# Side-chain changes in a minibinder against a fungal DRBM protein

A tyrosine on a β-strand marked the middle of this site, offering both an aromatic face and a hydroxyl group. Around it lay a loop arginine, several glutamates and the end of the target's last helix. The target was a DRBM domain-containing protein from Agaricomycetes, possibly a single domain of it, and the binder was a helical minibinder of 89 residues.

Target sequence: MSSVDQWRMELNNYLQRSQQTGILSWEVTSSGPPHARIWTAVAYIRGVEYGHASASTSAGAKEEAARQTLSALRAERAGY

Starting binder sequence: SLLEELLRAARDDPRRMKEMVARVPKEDLLRLLRELEASYNRIPRSSEIAVRRLQSALMERIEGVGPEAQREAAAILRRIRELKRARNQ

A model of the two together, with the target as the first chain:
């Protein structure tokens, strides 16, 4: 079972290995009625969107956006 | 144009695209970002990964130019994000 912040931890670890944690930033918003809020998280690398996800919690949205971001960064390192 | 060549390379050969960006004179980096903004609505949605790759390479170069260039680049990126959101609605 994955931890609630597994992908954010892995993304931070990835960036920390190259001393680049400062290039990651977040935009987190919510919408909908108070008892049915949808949270949207966008991850930016140097201001460029790398991850974008929505979920029923802010943590869930951030986790999926972090997964997308890490996947894209790994692909770029491999030359894709 | 150089922008078109960079986008084609960003899609097909990202290492070559990075080499091309490395040779862009620093005074031309913002011009390329402004060109990307101006062309954004004409770039197919299927090329969004190429757009991200090019933006990332340009921002990495601009990071070393100075705070005025960084501020202008950030403003251009915000406007491109707005264009992307409007297109996705």
């Amino acid at each position: 079972m994955s931890s609630v912040d597994q992908w954010r931890m892995e993304l931070n670890n990835y960036l920390q290995r190259s001393q680049q944690t400062g290039i990651l930033s977040w935009e987190v918003t919510s919408s909908g009625p108070p008892h049915a809020r949808i949270w949207t998280a966008v991850a930016y690398i140097r201001g460029v969107e790398y991850g974008h996800a929505s979920a029923s919690t802010s943590a869930g949205a951030k986790e999926e956006a972090a997964r997308q971001t890490l996947s894209a960064l790994r692909a770029e390192r491999a030359g894709y | 144009s150089l922008l078109e060549e960079l986008l084609r390379a960003a899609r097909d050969d990202p290492r070559r695209m990075k080499e091309m960006v490395a040779r862009v004179p620093k005074e031309d980096l913002l011009r390329l970002l402004r060109e990307l903004e101006a062309s954004y609505n004409r770039i197919p949605r299927s090329s969004e990964i190429a757009v991200r790759r090019l933006q990332s390479a340009l921002m990495e170069r601009i990071e070393g130019v100075g705070p005025e260039a960084q501020r202008e680049a950030a403003a251009i990126l915000r406007r491109i994000r707005e264009l992307k959101r409007a297109r996705n609605q």

Binding was never measured; every structure and outcome here came from computational prediction.

The starting binder met the target mainly through two helices. On helix 4, R52 and S56 lay against target Y50, while M59, E60 and E63 surrounded target R46. On helix 5, R81, K84 and R85 reached the strands carrying target E27, Y44 and E49. Each mutant was made from the best design so far and compared with it.

## P to K at position 14

Binder P14, in helix 2, only grazed target G79 and Y80. With lysine in its place, the mutant underperformed the starting design in silico and was dropped. K14 hydrogen-bonded to the backbone of target E76 and rested against G79, added contacts that did not explain the decline.

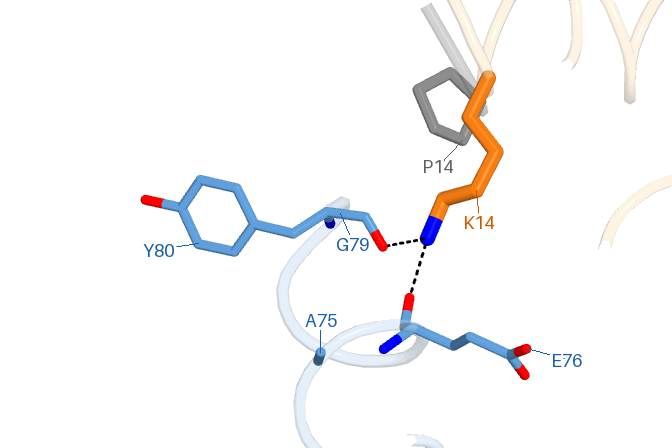
P to K at position 14 near target E76, G79 and Y80, with the old side chain in gray, the new one in orange and target residues in blue. The close-ups each come from a single predicted structure, whose polar contacts are dashed; only those that persist from model to model count as bonds in the text.

## R to V at position 52, R to Q at position 81 and R to G at position 85

Three binder arginines changed together. R52 had lain against target Y50 and formed a salt bridge with E76. R81 had touched target Y44 and hydrogen-bonded to the G47 backbone, while R85 had paired with target E27 and hydrogen-bonded to Y44. In silico, this mutant underperformed by a wide margin, and it could not be placed reliably on the target. Losing so much charge and hydrogen bonding was a plausible cause, though no single change could be blamed.

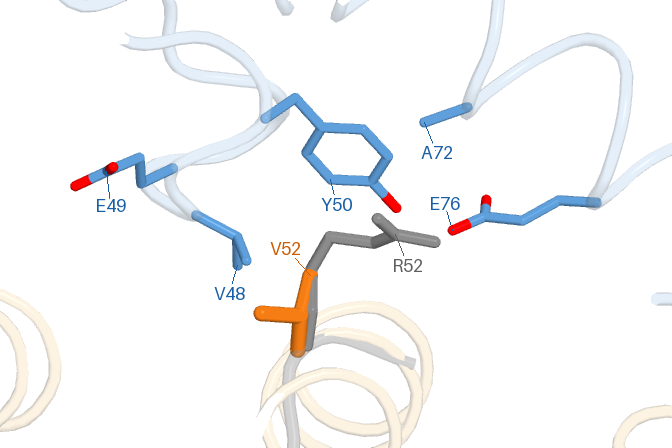
R to V at position 52, laid onto the earlier design's pose, with target Y50 and E76.

## R to I at position 52

Here isoleucine alone replaced binder R52, the helix 4 partner of target Y50 and E76. The mutant heavily underperformed the starting design in silico. No dependable bound arrangement emerged. A branched hydrocarbon cannot pair with a glutamate, so the missing salt bridge probably contributed.

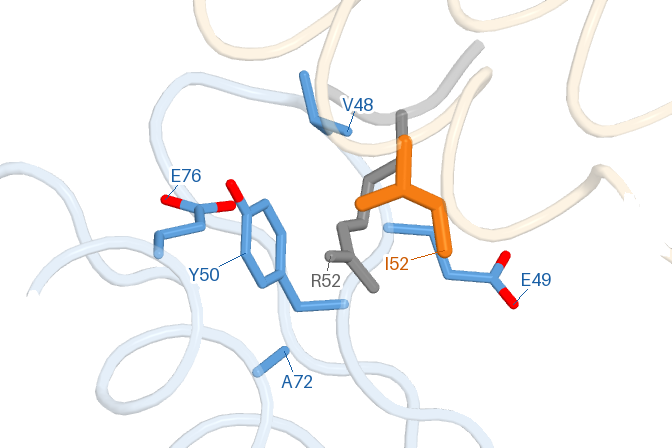
R to I at position 52, with target Y50, A72 and E76.

## L to V at position 77

Binder L77, in helix 5, rested against target G47. Shortening it to valine gave a mutant that outperformed the starting design in silico and became the best design so far. V77 lay against target V48 instead. A valine offers a nonpolar side chain where glycine offers only backbone, so the new pairing may have made a better hydrophobic fit.

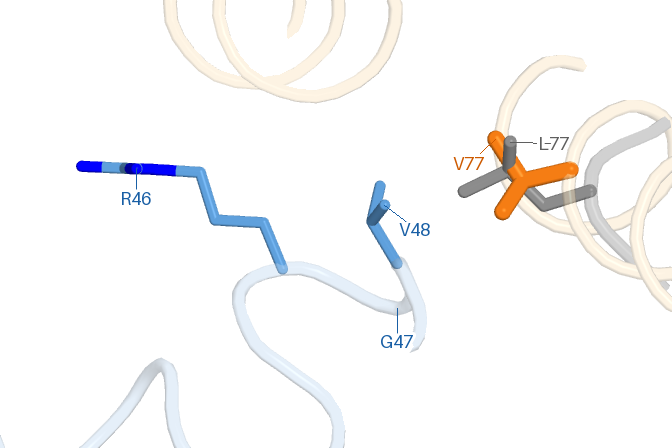
L to V at position 77, with target R46, G47 and V48.

## R to I at position 53

Binder R53, in helix 4, donated a hydrogen bond to the backbone of Y80, the last residue of the target chain. The isoleucine mutant underperformed the V77 design severely in silico. I53 touched target E76 but had no side-chain donor, suggesting that this position needed a long, polar residue to engage the target's tail.

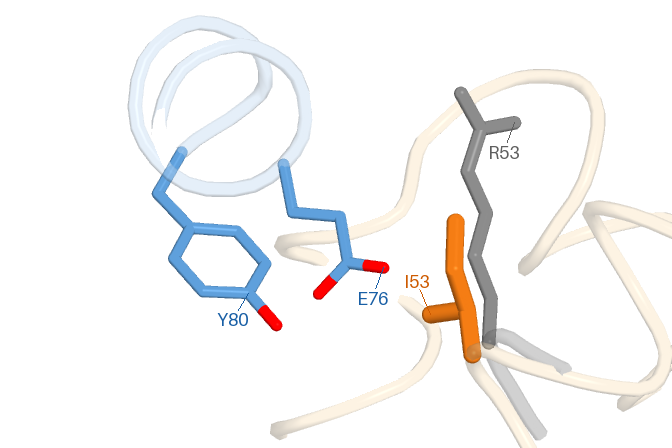
R to I at position 53, with target E76 and Y80.

## R to V at position 52

Valine was now tried by itself in the V77 design, where binder R52 still contacted target Y50 and E76. It underperformed in silico, and arginine stayed. V52 kept the contact with target Y50 but lost the salt bridge. Elsewhere, binder P14 settled against target G79 and binder R53 against target E76, apparently too little to make up for the charge pair.

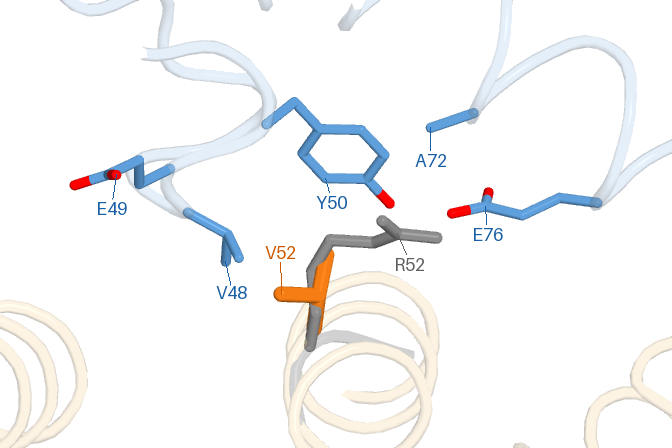
R to V at position 52, with target V48, Y50 and E76.

## P to G at position 14, E to H at position 60 and R to W at position 85

In the V77 design, binder P14 brushed target G79 and Y80, and binder E60 lay against target R46 in a salt bridge. Binder R85 by then only skimmed target E27, V42, Y44 and E49. The triple mutant outperformed that design in silico, and all three changes were carried forward.

G14 made no lasting contact, and H60 stayed against target R46 without the salt bridge. W85 covered target V42 and H52 and hydrogen-bonded to E49. Binder R53 also traded its bond to the target Y80 backbone for contact with E76. The indole, a broad ring with an NH donor, looked well suited to this partly polar sheet, but this mutant alone could not divide the credit.

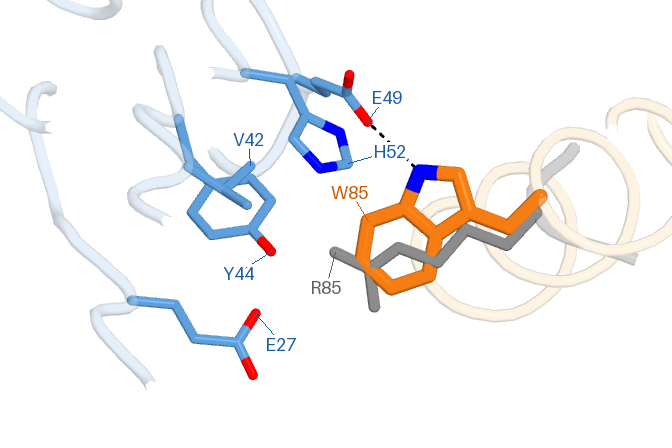
R to W at position 85, with target V42, E49 and H52.

## S to A at position 56

Binder S56, in helix 4, sat against target Y50 and hydrogen-bonded to it. Alanine, which lacks only the hydroxyl, greatly underperformed the best design so far in silico. A56 still touched the tyrosine, which pointed to the lost hydrogen bond as the likely cause.

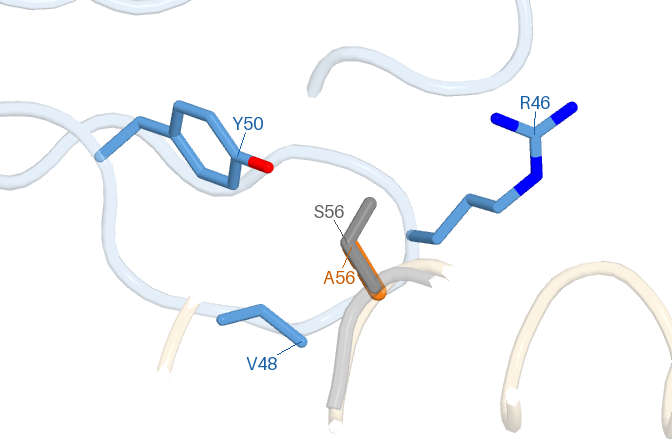
S to A at position 56, with target R46, V48 and Y50.

## K to R at position 18

In the best design so far, binder K18 reached from helix 2 to hydrogen-bond with the backbone of target E76. The arginine mutant underperformed in silico and was set aside. R18 kept that bond, and binder R15 gained one to the backbone of target G79, so the contacts left the result unexplained.

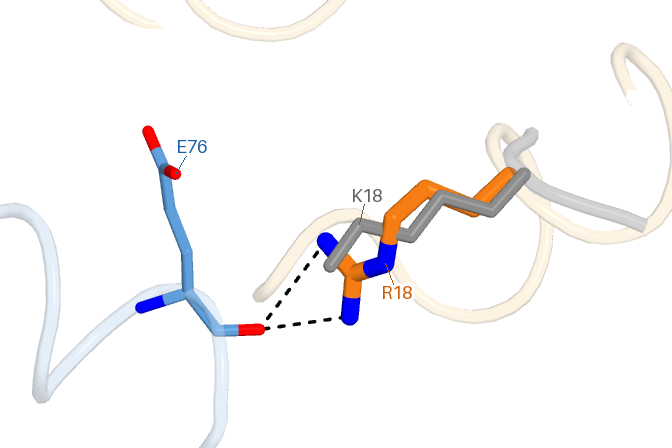
K to R at position 18, with target E76.

## W to Q at position 85

Binder W85 lay across target V42 and H52, with a hydrogen bond to E49. Exchanging it for glutamine made the design underperform sharply in silico. Q85 found no stable partner on the target. Although glutamine can donate hydrogen bonds, it presumably lacked the broad surface that had seated the indole on the sheet.

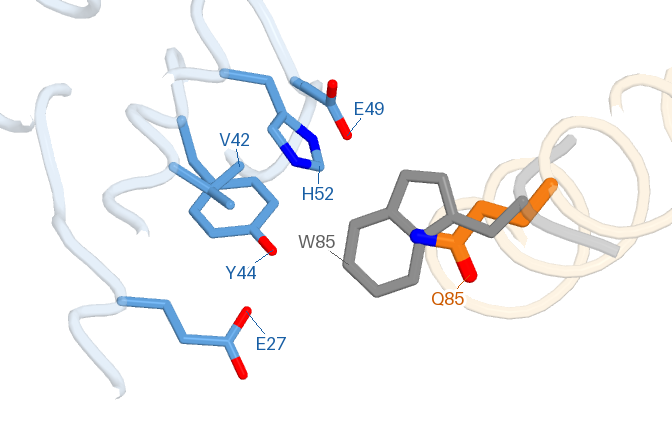
W to Q at position 85, with target V42, E49 and H52.

## K to Y at position 84

Binder K84, in helix 5, formed a salt bridge with target E49. With tyrosine there, the mutant underperformed drastically in silico, and its position on the target was uncertain. Loss of the positive charge was a likely reason, although the bulk of the ring could also have interfered.

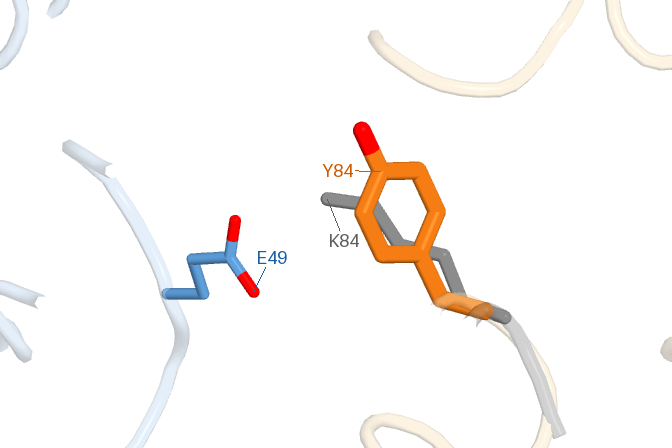
K to Y at position 84, laid onto the earlier design's pose, with target E49.

## R to Y at position 52

This change put an aromatic ring where binder R52 had spanned target Y50 and E76. In silico, the mutant underperformed the best design so far by a long way. The prediction settled on no trustworthy complex. Like valine and isoleucine, tyrosine has no positive charge to offer target E76, and greater size did not appear to compensate.

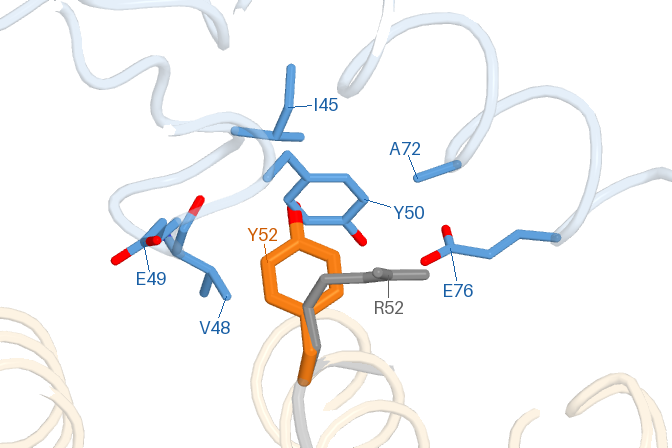
R to Y at position 52, laid onto the earlier design's pose, with target Y50 and E76.

## S to F at position 56

Phenylalanine replaced binder S56, the small hydrogen-bonding partner of target Y50. The resulting mutant strongly underperformed in silico. F56 touched target I45, R46 and Y50, and binder R53 gained a salt bridge with target E76, but the hydrogen bond to the tyrosine was gone. Small and large nonpolar residues had now both fared poorly, strengthening the case for the hydroxyl.

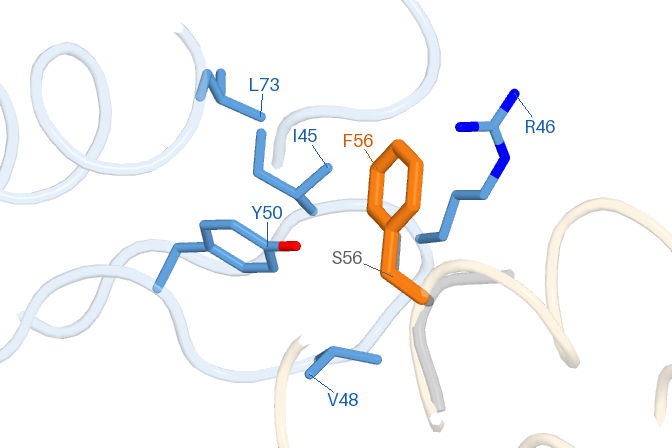
S to F at position 56, with target I45, R46 and Y50.

## W to R at position 85

Restoring the original arginine removed the binder's indole from target V42, E49 and H52 while leaving binder G14 and H60 in place. This reversion underperformed in silico. R85 formed a salt bridge with target E49, but binder K84 lost its own, as if the two competed for one carboxylate. The ring packing also disappeared. The comparison suggested that tryptophan had supplied at least part of the earlier triple mutant's gain.

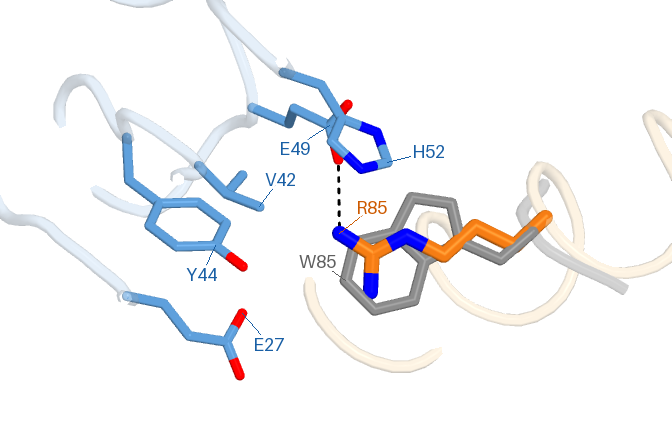
W to R at position 85, with target V42, E49 and H52.

## M to L at position 17

Binder M17, in helix 2, had no persistent contact with the target. The leucine mutant outperformed the best design so far in silico and took its place. L17 itself only brushed target Y80, but binder G14 gained a backbone-to-backbone hydrogen bond with target G79, and binder R53 came to rest against target Y80. The benefit may have been indirect, with leucine helping helix 2 sit against the target's tail.

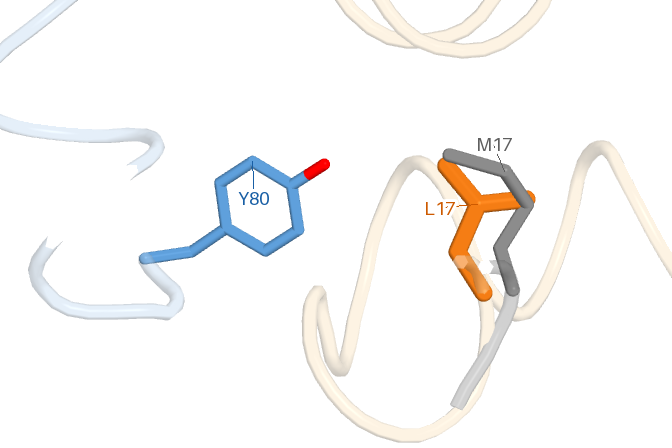
M to L at position 17, with target Y80.

## R to V at position 53

In the L17 design, binder R53 lay along target E76 and Y80. Cutting it back to valine produced a mutant that underperformed badly in silico, with no reliable placement on the target. As with isoleucine, a short, β-branched side chain probably could not reproduce arginine's reach and polarity, and it may also have suited the helix less well.

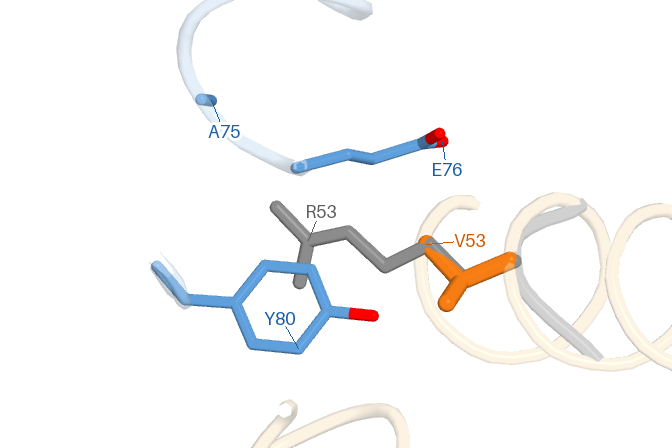
R to V at position 53, laid onto the earlier design's pose, with target E76 and Y80.

## D to P at position 13, G to K at position 14 and R to E at position 52

Binder D13, in a loop, lightly touched target G79 and Y80. Binder G14 shared a backbone hydrogen bond with target G79, and binder R52 contacted target Y50 and E76. Changed at all three sites, the mutant underperformed the L17 design by a large margin in silico. Its binding mode was unresolved. E52 would be expected to repel target E76, but its effect could not be separated from those of the other changes.

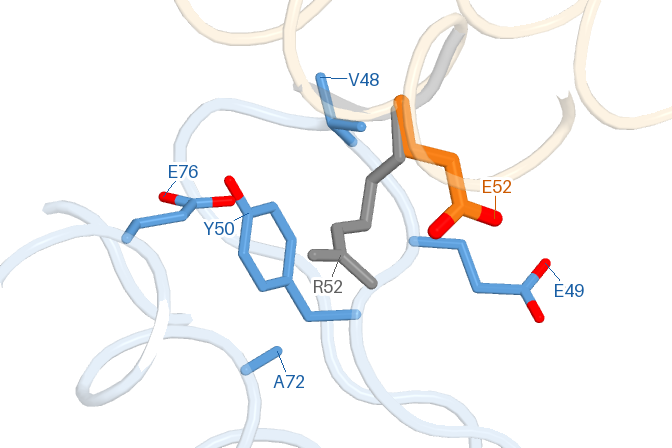
R to E at position 52, laid onto the earlier design's pose, with target Y50 and E76.

## S to R at position 56, K to Y at position 84 and W to R at position 85

Binder S56 had hydrogen-bonded to target Y50, binder K84 had paired with target E49, and binder W85 had engaged target V42, E49 and H52. In silico, the combined mutant underperformed steeply and yielded no credible docked structure. Y84 and R85 had each been unfavorable alone, and R56 removed the serine hydroxyl, so several losses may have added up.

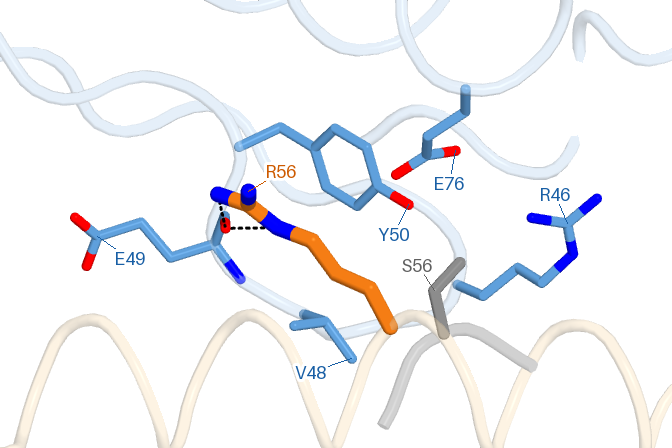
S to R at position 56, with target R46, Y50 and E76.

## The resulting design

The best design overall was the L17 mutant. It carried P to G at position 14, M to L at position 17, E to H at position 60, L to V at position 77 and R to W at position 85. It far outperformed the starting design in silico, and its interface was predicted with confidence.

Final binder sequence: SLLEELLRAARDDGRRLKEMVARVPKEDLLRLLRELEASYNRIPRSSEIAVRRLQSALMHRIEGVGPEAQREAAAIVRRIRELKWARNQ

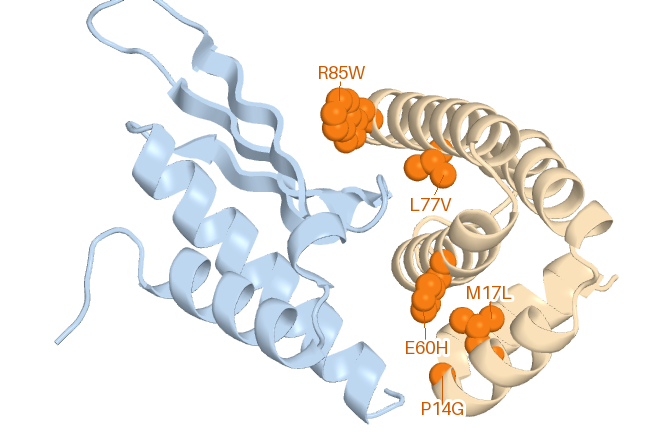
The whole final complex, with the target in pale blue, the binder in pale orange and the side chains that differ from the start as orange spheres.

## What this target wanted from a binder

On binder helix 4, the predictions favored serine at position 56 to hydrogen-bond with target Y50, arginine at 52 to lie against that ring and pair with target E76, and arginine at 53 to reach target E76 and Y80. On helix 5, they favored lysine at 84 for target E49, tryptophan at 85 over target V42 and H52, and a compact valine at 77 against target V48. On helix 2, they preferred leucine at 17 and lysine at 18, with the backbone of binder G14 meeting target G79.

Other contacts in the final model were never tested singly. Binder M59, H60 and E63 enclosed target R46, with H60 supplying a hydrogen bond and E63 a salt bridge. Binder Q55 touched target V48, and binder R81 engaged target Y44 and the G47 backbone.

The predictions disfavored removing the positive charge at binder position 52 or 84, placing β-branched hydrophobic residues at 53, and giving up the hydroxyl at 56 or the indole at 85. Extra contacts alone did not ensure improvement: the favored designs kept the polar pairings with target E49, Y50 and E76 and adjusted the packing around them.